# Designing a minibinder against a Sphingomonas DUF6456 domain-containing protein

Target sequence: EPSAGQLDARRRFDAAVASAGPGLSDILWRVVCAGEGMRDAETALGWPARAGKLVLTLALDRLALYYRIG

Starting binder: MEKIEFKSDEEFIEWAVEKLRKMNEKGEGPEEAEEALQELVINYRGISLELLEEIRSIFEENKKKNDDEYTRGVLEQVKIKEEELRKKEEQ

A model of the two together, with the target as the first chain:
């Protein structure tokens, strides 16, 4: 069973990923949560090779705003 | 958590991808996933207009073949960040 701390981390993770918006949240979820390789995630999203890692960078930009670090 | 200094956007991106691959090999729970995201964000070095233009070029072309919610979402975020960077230049 998850602890109270594990539940809080899950809530923060879900909120952070959602803050990135459509497309960005999908690549984040696939490569961070679902354990998909980058190429598999790109294929599933209908994206050409190398696109996922570039979009990941933009997704991290949105997360930096969410965490108030950037 | 120590910030890593990268020489290029490419070096950061390759490090980030490798970190996620290693995490996937070990299995992950929500605590590990959040820690990984935070480490990526702390080491995030910003995004240039050049990188944004590359993303836009790729996804405008992709839109011709696959005009879906995900492609439009990426293009919208590119537009938003480009406007943010241009506002900084005006200040």

Every structure here is a computed model, and every binding outcome is a prediction rather than a measurement.

## Round 1: E14Q/E28D/V74Y

Binder E14 grazes target K53, E28 has no lasting partner, and V74 rests against target W47 and V55. What does changing all three do?

Prediction: The variant is predicted to bind far more weakly, and the starting binder remains the parent sequence. No reliable complex emerges. Tyrosine may crowd the hydrophobic site, but no edit can be singled out.

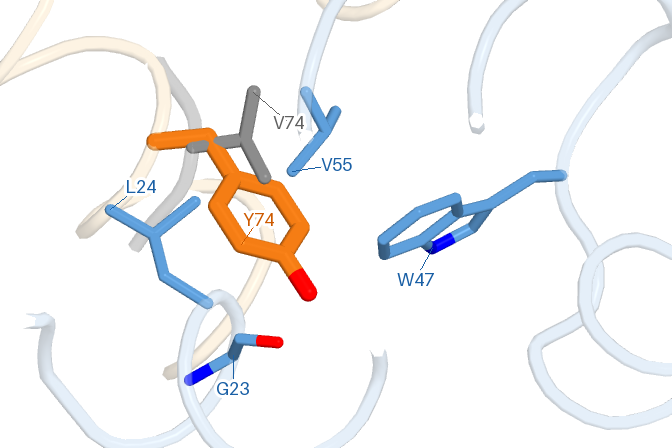
V74Y near target G23, L24, W47 and V55, with the old side chain gray, the new one orange and target residues blue. Each close-up shows one of several predicted models, with close polar atoms joined by dashes; some don't hold up in repeat predictions, and the text doesn't count them.

## Round 2: L20V

Binder L20, in helix 1, touches target V32. How does the shorter valine compare?

Prediction: Predicted affinity holds steady, and the parent sequence stays. Valine meets target V31 and V32, so either aliphatic side chain seems adequate.

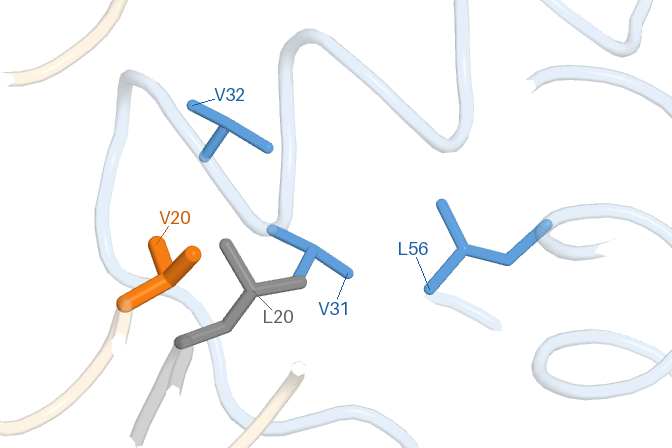
L20V beside target V31, V32 and L56.

## Round 3: Y70H

Binder Y70, in helix 4, lies against target G23, D26 and L45. What happens with histidine?

Prediction: The edit is computed to be highly unfavorable and is dropped. The model cannot place the binder with confidence, leaving no contacts to explain why.

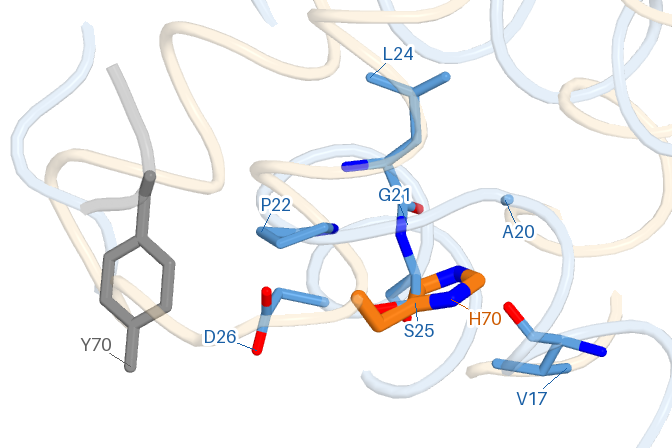
Y70H overlaid on the earlier pose, with target P22, L24 and D26 among the residues drawn.

## Round 4: E28H/A33P/D68S

Binder A33, in helix 2, contacts target F13. In the loops, E28 has no stable partner and D68 brushes target L45. How does this combination fare?

Prediction: Predicted affinity falls steeply, so the parent sequence stands. The binding arrangement becomes uncertain. Proline lacks a backbone NH and could distort helix 2, though it is not tested alone.

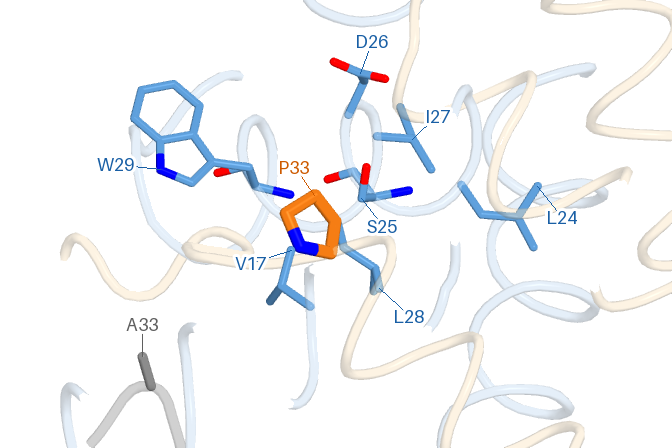
A33P overlaid on the earlier pose, near target residues including D26, I27 and W29.

## Round 5: N24A/L37A/N62Q

Binder N24 hydrogen-bonds to the backbone of target V31 and touches G35. Binder L37 contacts target F13 and L63, while N62 bonds to the backbone of target G46. What follows from replacing them?

Prediction: This design is predicted to bind much more weakly and is discarded. It has no dependable docked structure. Trimming two interface side chains while lengthening a third may disturb too much at once.

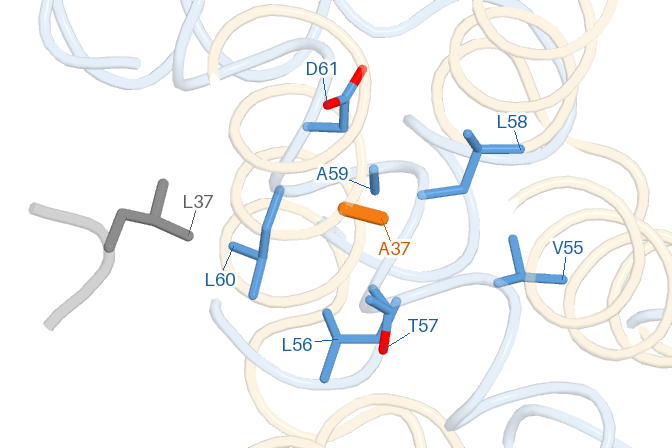
L37A overlaid on the earlier pose, near target residues including L56, L60 and D61.

## Round 6: Y70A

The ring of binder Y70 meets target G23, D26 and L45. What if only a methyl group remains?

Prediction: Predicted affinity rises, and Y70A enters the parent sequence. Alanine only skims target P22, G23, D26 and W47. Binder E69 now reaches target P22 and V74 reaches G23, although N62 loses its backbone bond. A small side chain may let helix 4 settle against this loop in a way neither tyrosine nor histidine allows.

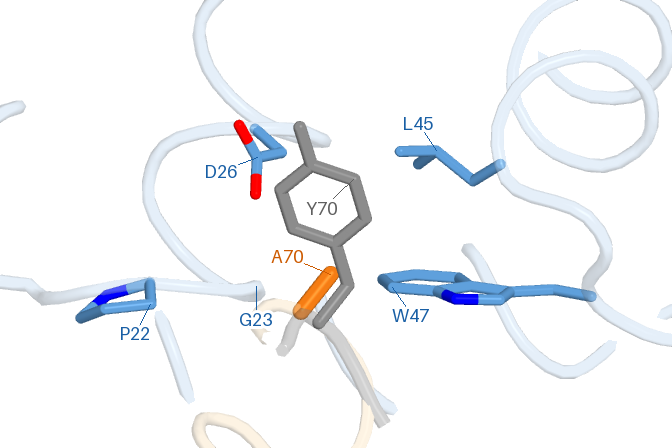
Y70A among target P22, G23, D26, L45 and W47.

## Round 7: E31R/E34T/Q77R

Binder E31 grazes target Q6, E34 touches A9, and Q77 lies against L24, L58 and R62. What is the effect of two arginines and a threonine?

Prediction: The set is computed to be strongly unfavorable and is not kept. No trustworthy complex forms. The added positive charge may be repelled by target R10, R12 and R62, but that is conjecture.

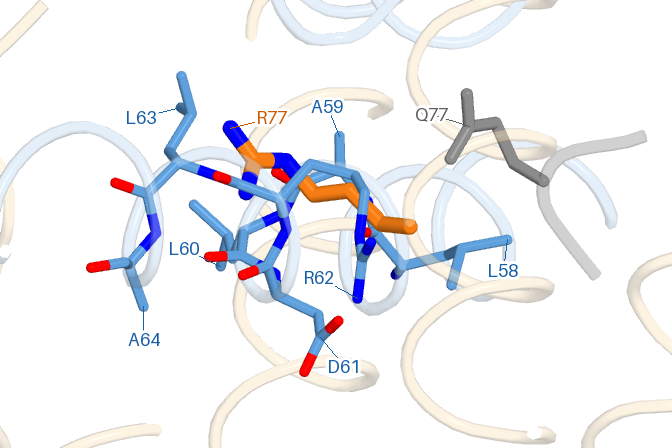
Q77R overlaid on the earlier pose, near target residues including L58, D61 and R62.

## Round 8: N24R/L37E/Y44R

Binder N24 now touches target G35 and bonds to the backbone of E36. Binder L37 contacts target F13 and L63, and Y44 rests on target L60 and D61, hydrogen-bonding to the latter. What happens when all three become charged?

Prediction: The binder is predicted to bind far more tightly, and all three edits join the parent sequence. R24 lies along target F13 and C33 and forms a salt bridge with D14. E37 pairs with target R12 and touches Y67. R44 contacts target A64 but sits near the like-charged R68. The new salt bridges plausibly drive the gain, though this round cannot divide the credit.

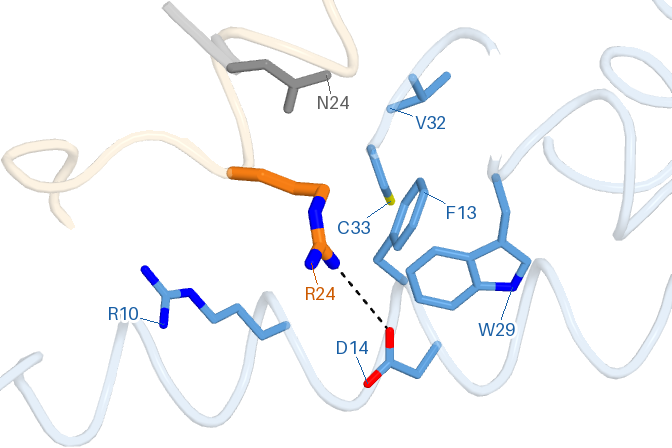
N24R near target R10, F13, D14 and C33, with the old binder overlaid on the new pose.

## Round 9: E37S/I47H/F59W

Binder E37 pairs with target R12, I47 contacts T57, L58 and D61, and F59 meets W47, A51 and V55. How do serine, histidine and tryptophan compare?

Prediction: Predicted affinity falls sharply, and the parent sequence is retained. S37 touches target Y67 but loses the salt bridge. H47 adds hydrogen bonds to target T57, and W59 keeps the same partners. New hydrogen bonds apparently do not offset the set's costs, which may include the lost charge pair.

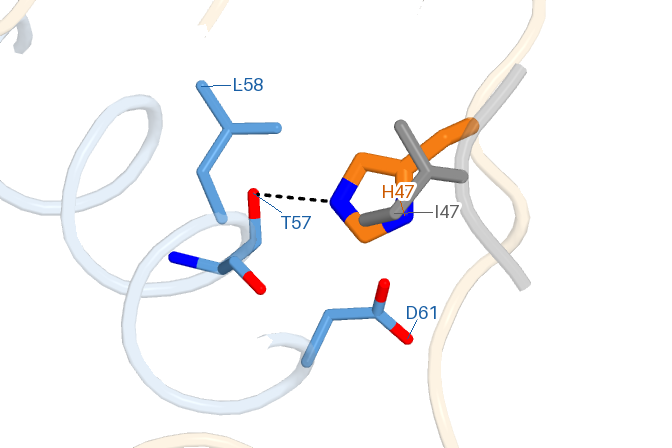
I47H beside target T57, L58 and D61.

## Round 10: E28K/E37T/F59Y

Binder E28 brushes target Q6, E37 engages R12 and Y67, and F59 sits against W47, A51 and V55. Which way does this trio move the prediction?

Prediction: The variant is predicted to bind more weakly and is set aside. The binder repositions: K28 has no consistent partner, T37 touches target F13, and Y59 keeps phenylalanine's neighbors. The missing R12 salt bridge is again a suspect.

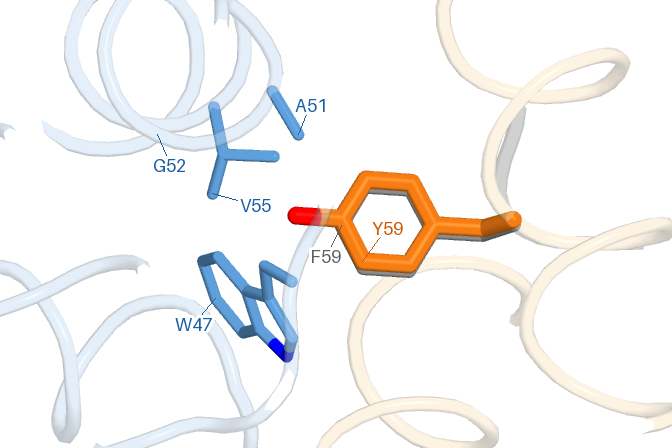
F59Y near target W47, A51, G52 and V55.

## Round 11: V74Q

Binder V74 nestles among target G23, L24, W47 and V55. What does glutamine do here?

Prediction: The edit is computed to be unfavorable, so valine stays. Q74 hydrogen-bonds to the backbone of target G23 but gives up the other partners, and binder R24 loses its bridge to target D14. Taken with the tyrosine variant, this suggests a preference for a compact, nonpolar side chain.

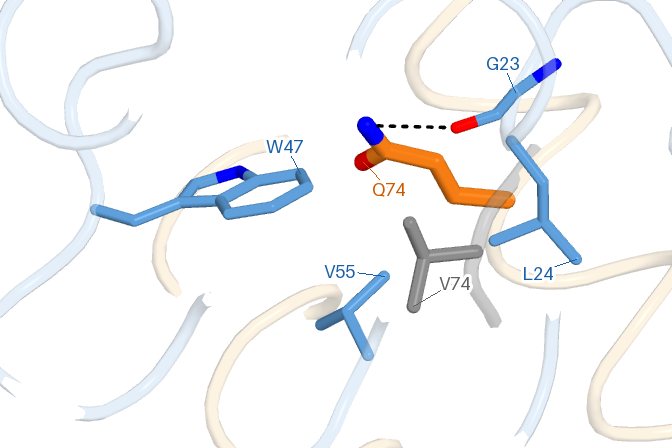
V74Q among target G23, L24, W47 and V55.

## Round 12: F59M

Binder F59, in helix 3, covers target W47, A51 and V55. How does a flexible methionine compare?

Prediction: Predicted affinity is essentially unchanged, as is the parent sequence. M59 retains only target W47, while binder I55 picks up target V55, perhaps compensating. An aromatic ring appears optional.

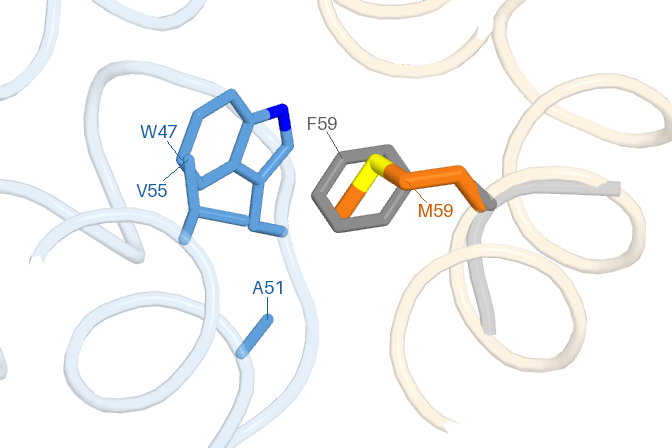
F59M beside target W47, A51 and V55.

## Round 13: I13P/L51F/K65E

Binder I13, in helix 1, contacts target K53, L51 touches L54 and T57, and K65 has no regular partner. What comes of these three edits?

Prediction: The design is predicted to bind far more weakly and is not carried forward. P13 only grazes target M38 and L56, F51 keeps leucine's partners, and E65 stays unengaged. The binder moves, breaking its E37 bridge to target R12. A helix disturbed by proline is one possible cause.

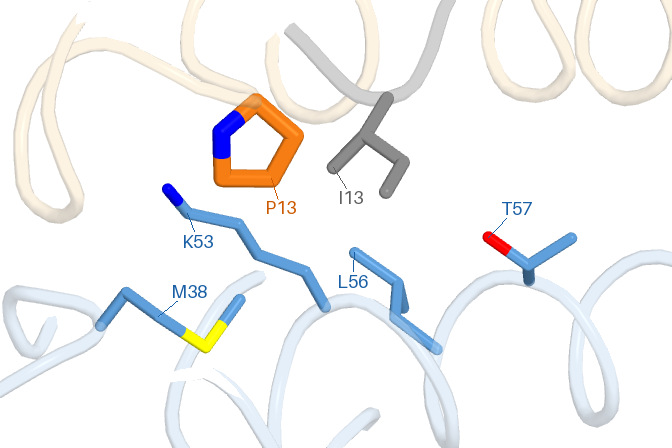
I13P near target M38, K53, L56 and T57.

## Round 14: Q38K

Binder Q38 makes glancing contact with target Y67. Does lysine change anything?

Prediction: The edit is computed to be neutral and is not adopted. K38 finds no lasting partner, suggesting that this position contributes little.

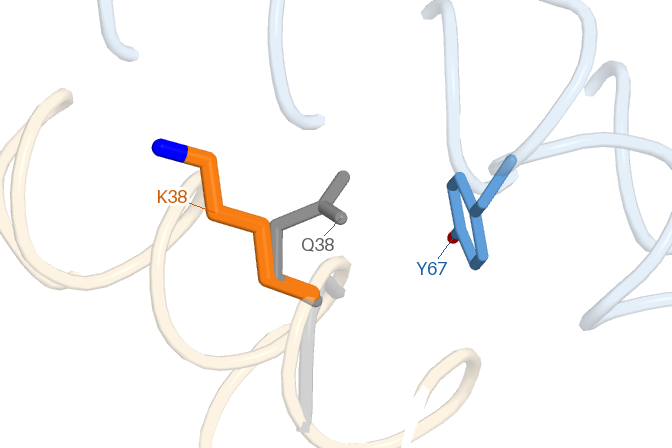
Q38K near target Y67.

## Round 15: E37N

Binder E37 forms a salt bridge with target R12 and touches Y67. What happens with a neutral amide?

Prediction: Predicted affinity falls, and glutamate stays. N37 still touches target Y67 but loses R12. This lone edit supports a role for the salt bridge, although asparagine is shorter as well as uncharged.

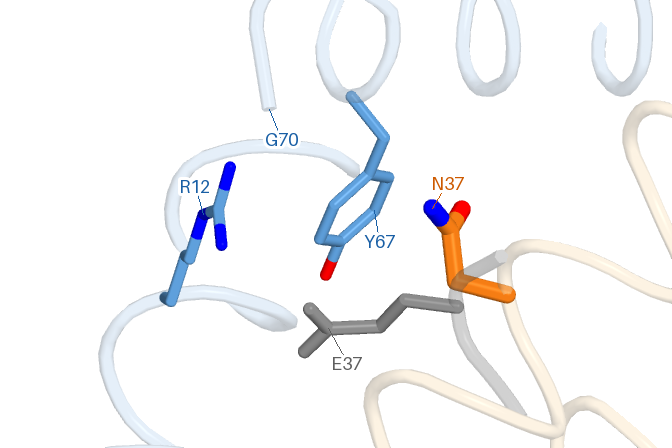
E37N near target R12, Y67 and G70.

## Round 16: E69I

Binder E69, in helix 4, leans on target P22. How does isoleucine fare?

Prediction: The variant is predicted to bind about as tightly, leaving the parent sequence in place. I69 also contacts target P22, so this contact seems indifferent to charge.

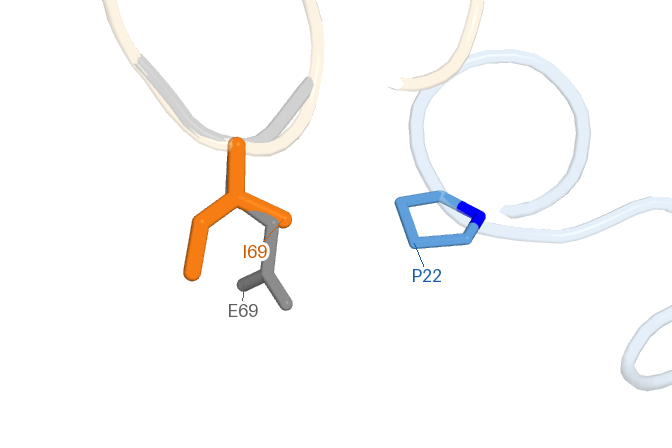
E69I beside target P22.

## Round 17: E28L/E37L/L85A

Binder E28 skims target Q6, E37 engages R12 and Y67, and L85 has no consistent target contact. What results from two leucines and an alanine?

Prediction: The combination is computed to be highly unfavorable and is dropped. L28 and A85 are unengaged, while L37 returns to target F13 and L63. The binder is displaced, and its L20 loses target F13. Giving up the R12 salt bridge probably contributes, though the other edits may too.

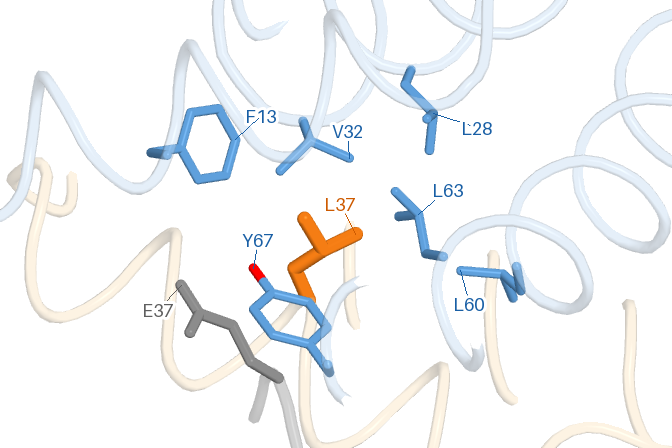
E37L near target F13, L60, L63 and Y67, with the old binder overlaid on the new pose.

## What the target wants from a binder

The best design comes from round 8, carries N24R/L37E/Y44R/Y70A, and is predicted to bind far more tightly than the starting binder.

Final binder: MEKIEFKSDEEFIEWAVEKLRKMREKGEGPEEAEEAEQELVINRRGISLELLEEIRSIFEENKKKNDDEATRGVLEQVKIKEEELRKKEEQ

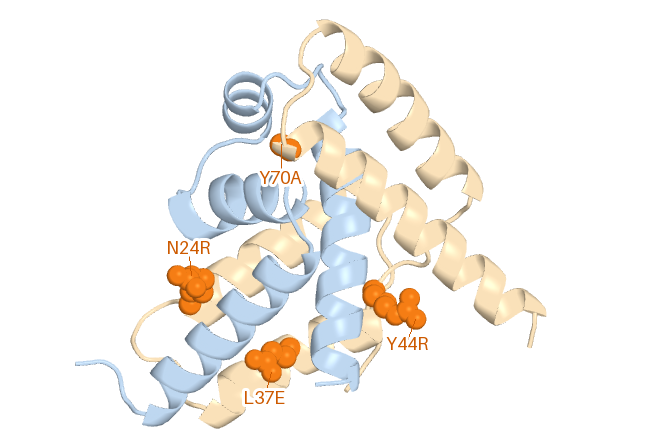
The final complex, with the target pale blue, the binder pale orange and side chains that differ from the start as orange spheres.

The predictions favor hydrophobic contact supported by matched charges. Binder E37 opposite target R12 is the best-supported pair, since every variant replacing it has lower predicted affinity. Binder R24 pairs with target D14, though neither it nor R44 is tested alone. The final model also pairs binder E54, K81 and E84 with target R50, D61 and R62, respectively.

Around target W47 and V55, the predictions favor compact, nonpolar valine at binder position 74 and phenylalanine or methionine at 59. Position 70, beside target P22 and G23, does best with alanine. Binder L20 meets target F13, V32 and L63, and valine serves equally in the starting background. Positions 38 and 69 tolerate the edits tried.

The predictions disfavor histidine at binder position 70, glutamine at 74 and loss of the acid at 37. Helix prolines and tyrosine at 74 also look risky, although they appear only alongside other edits.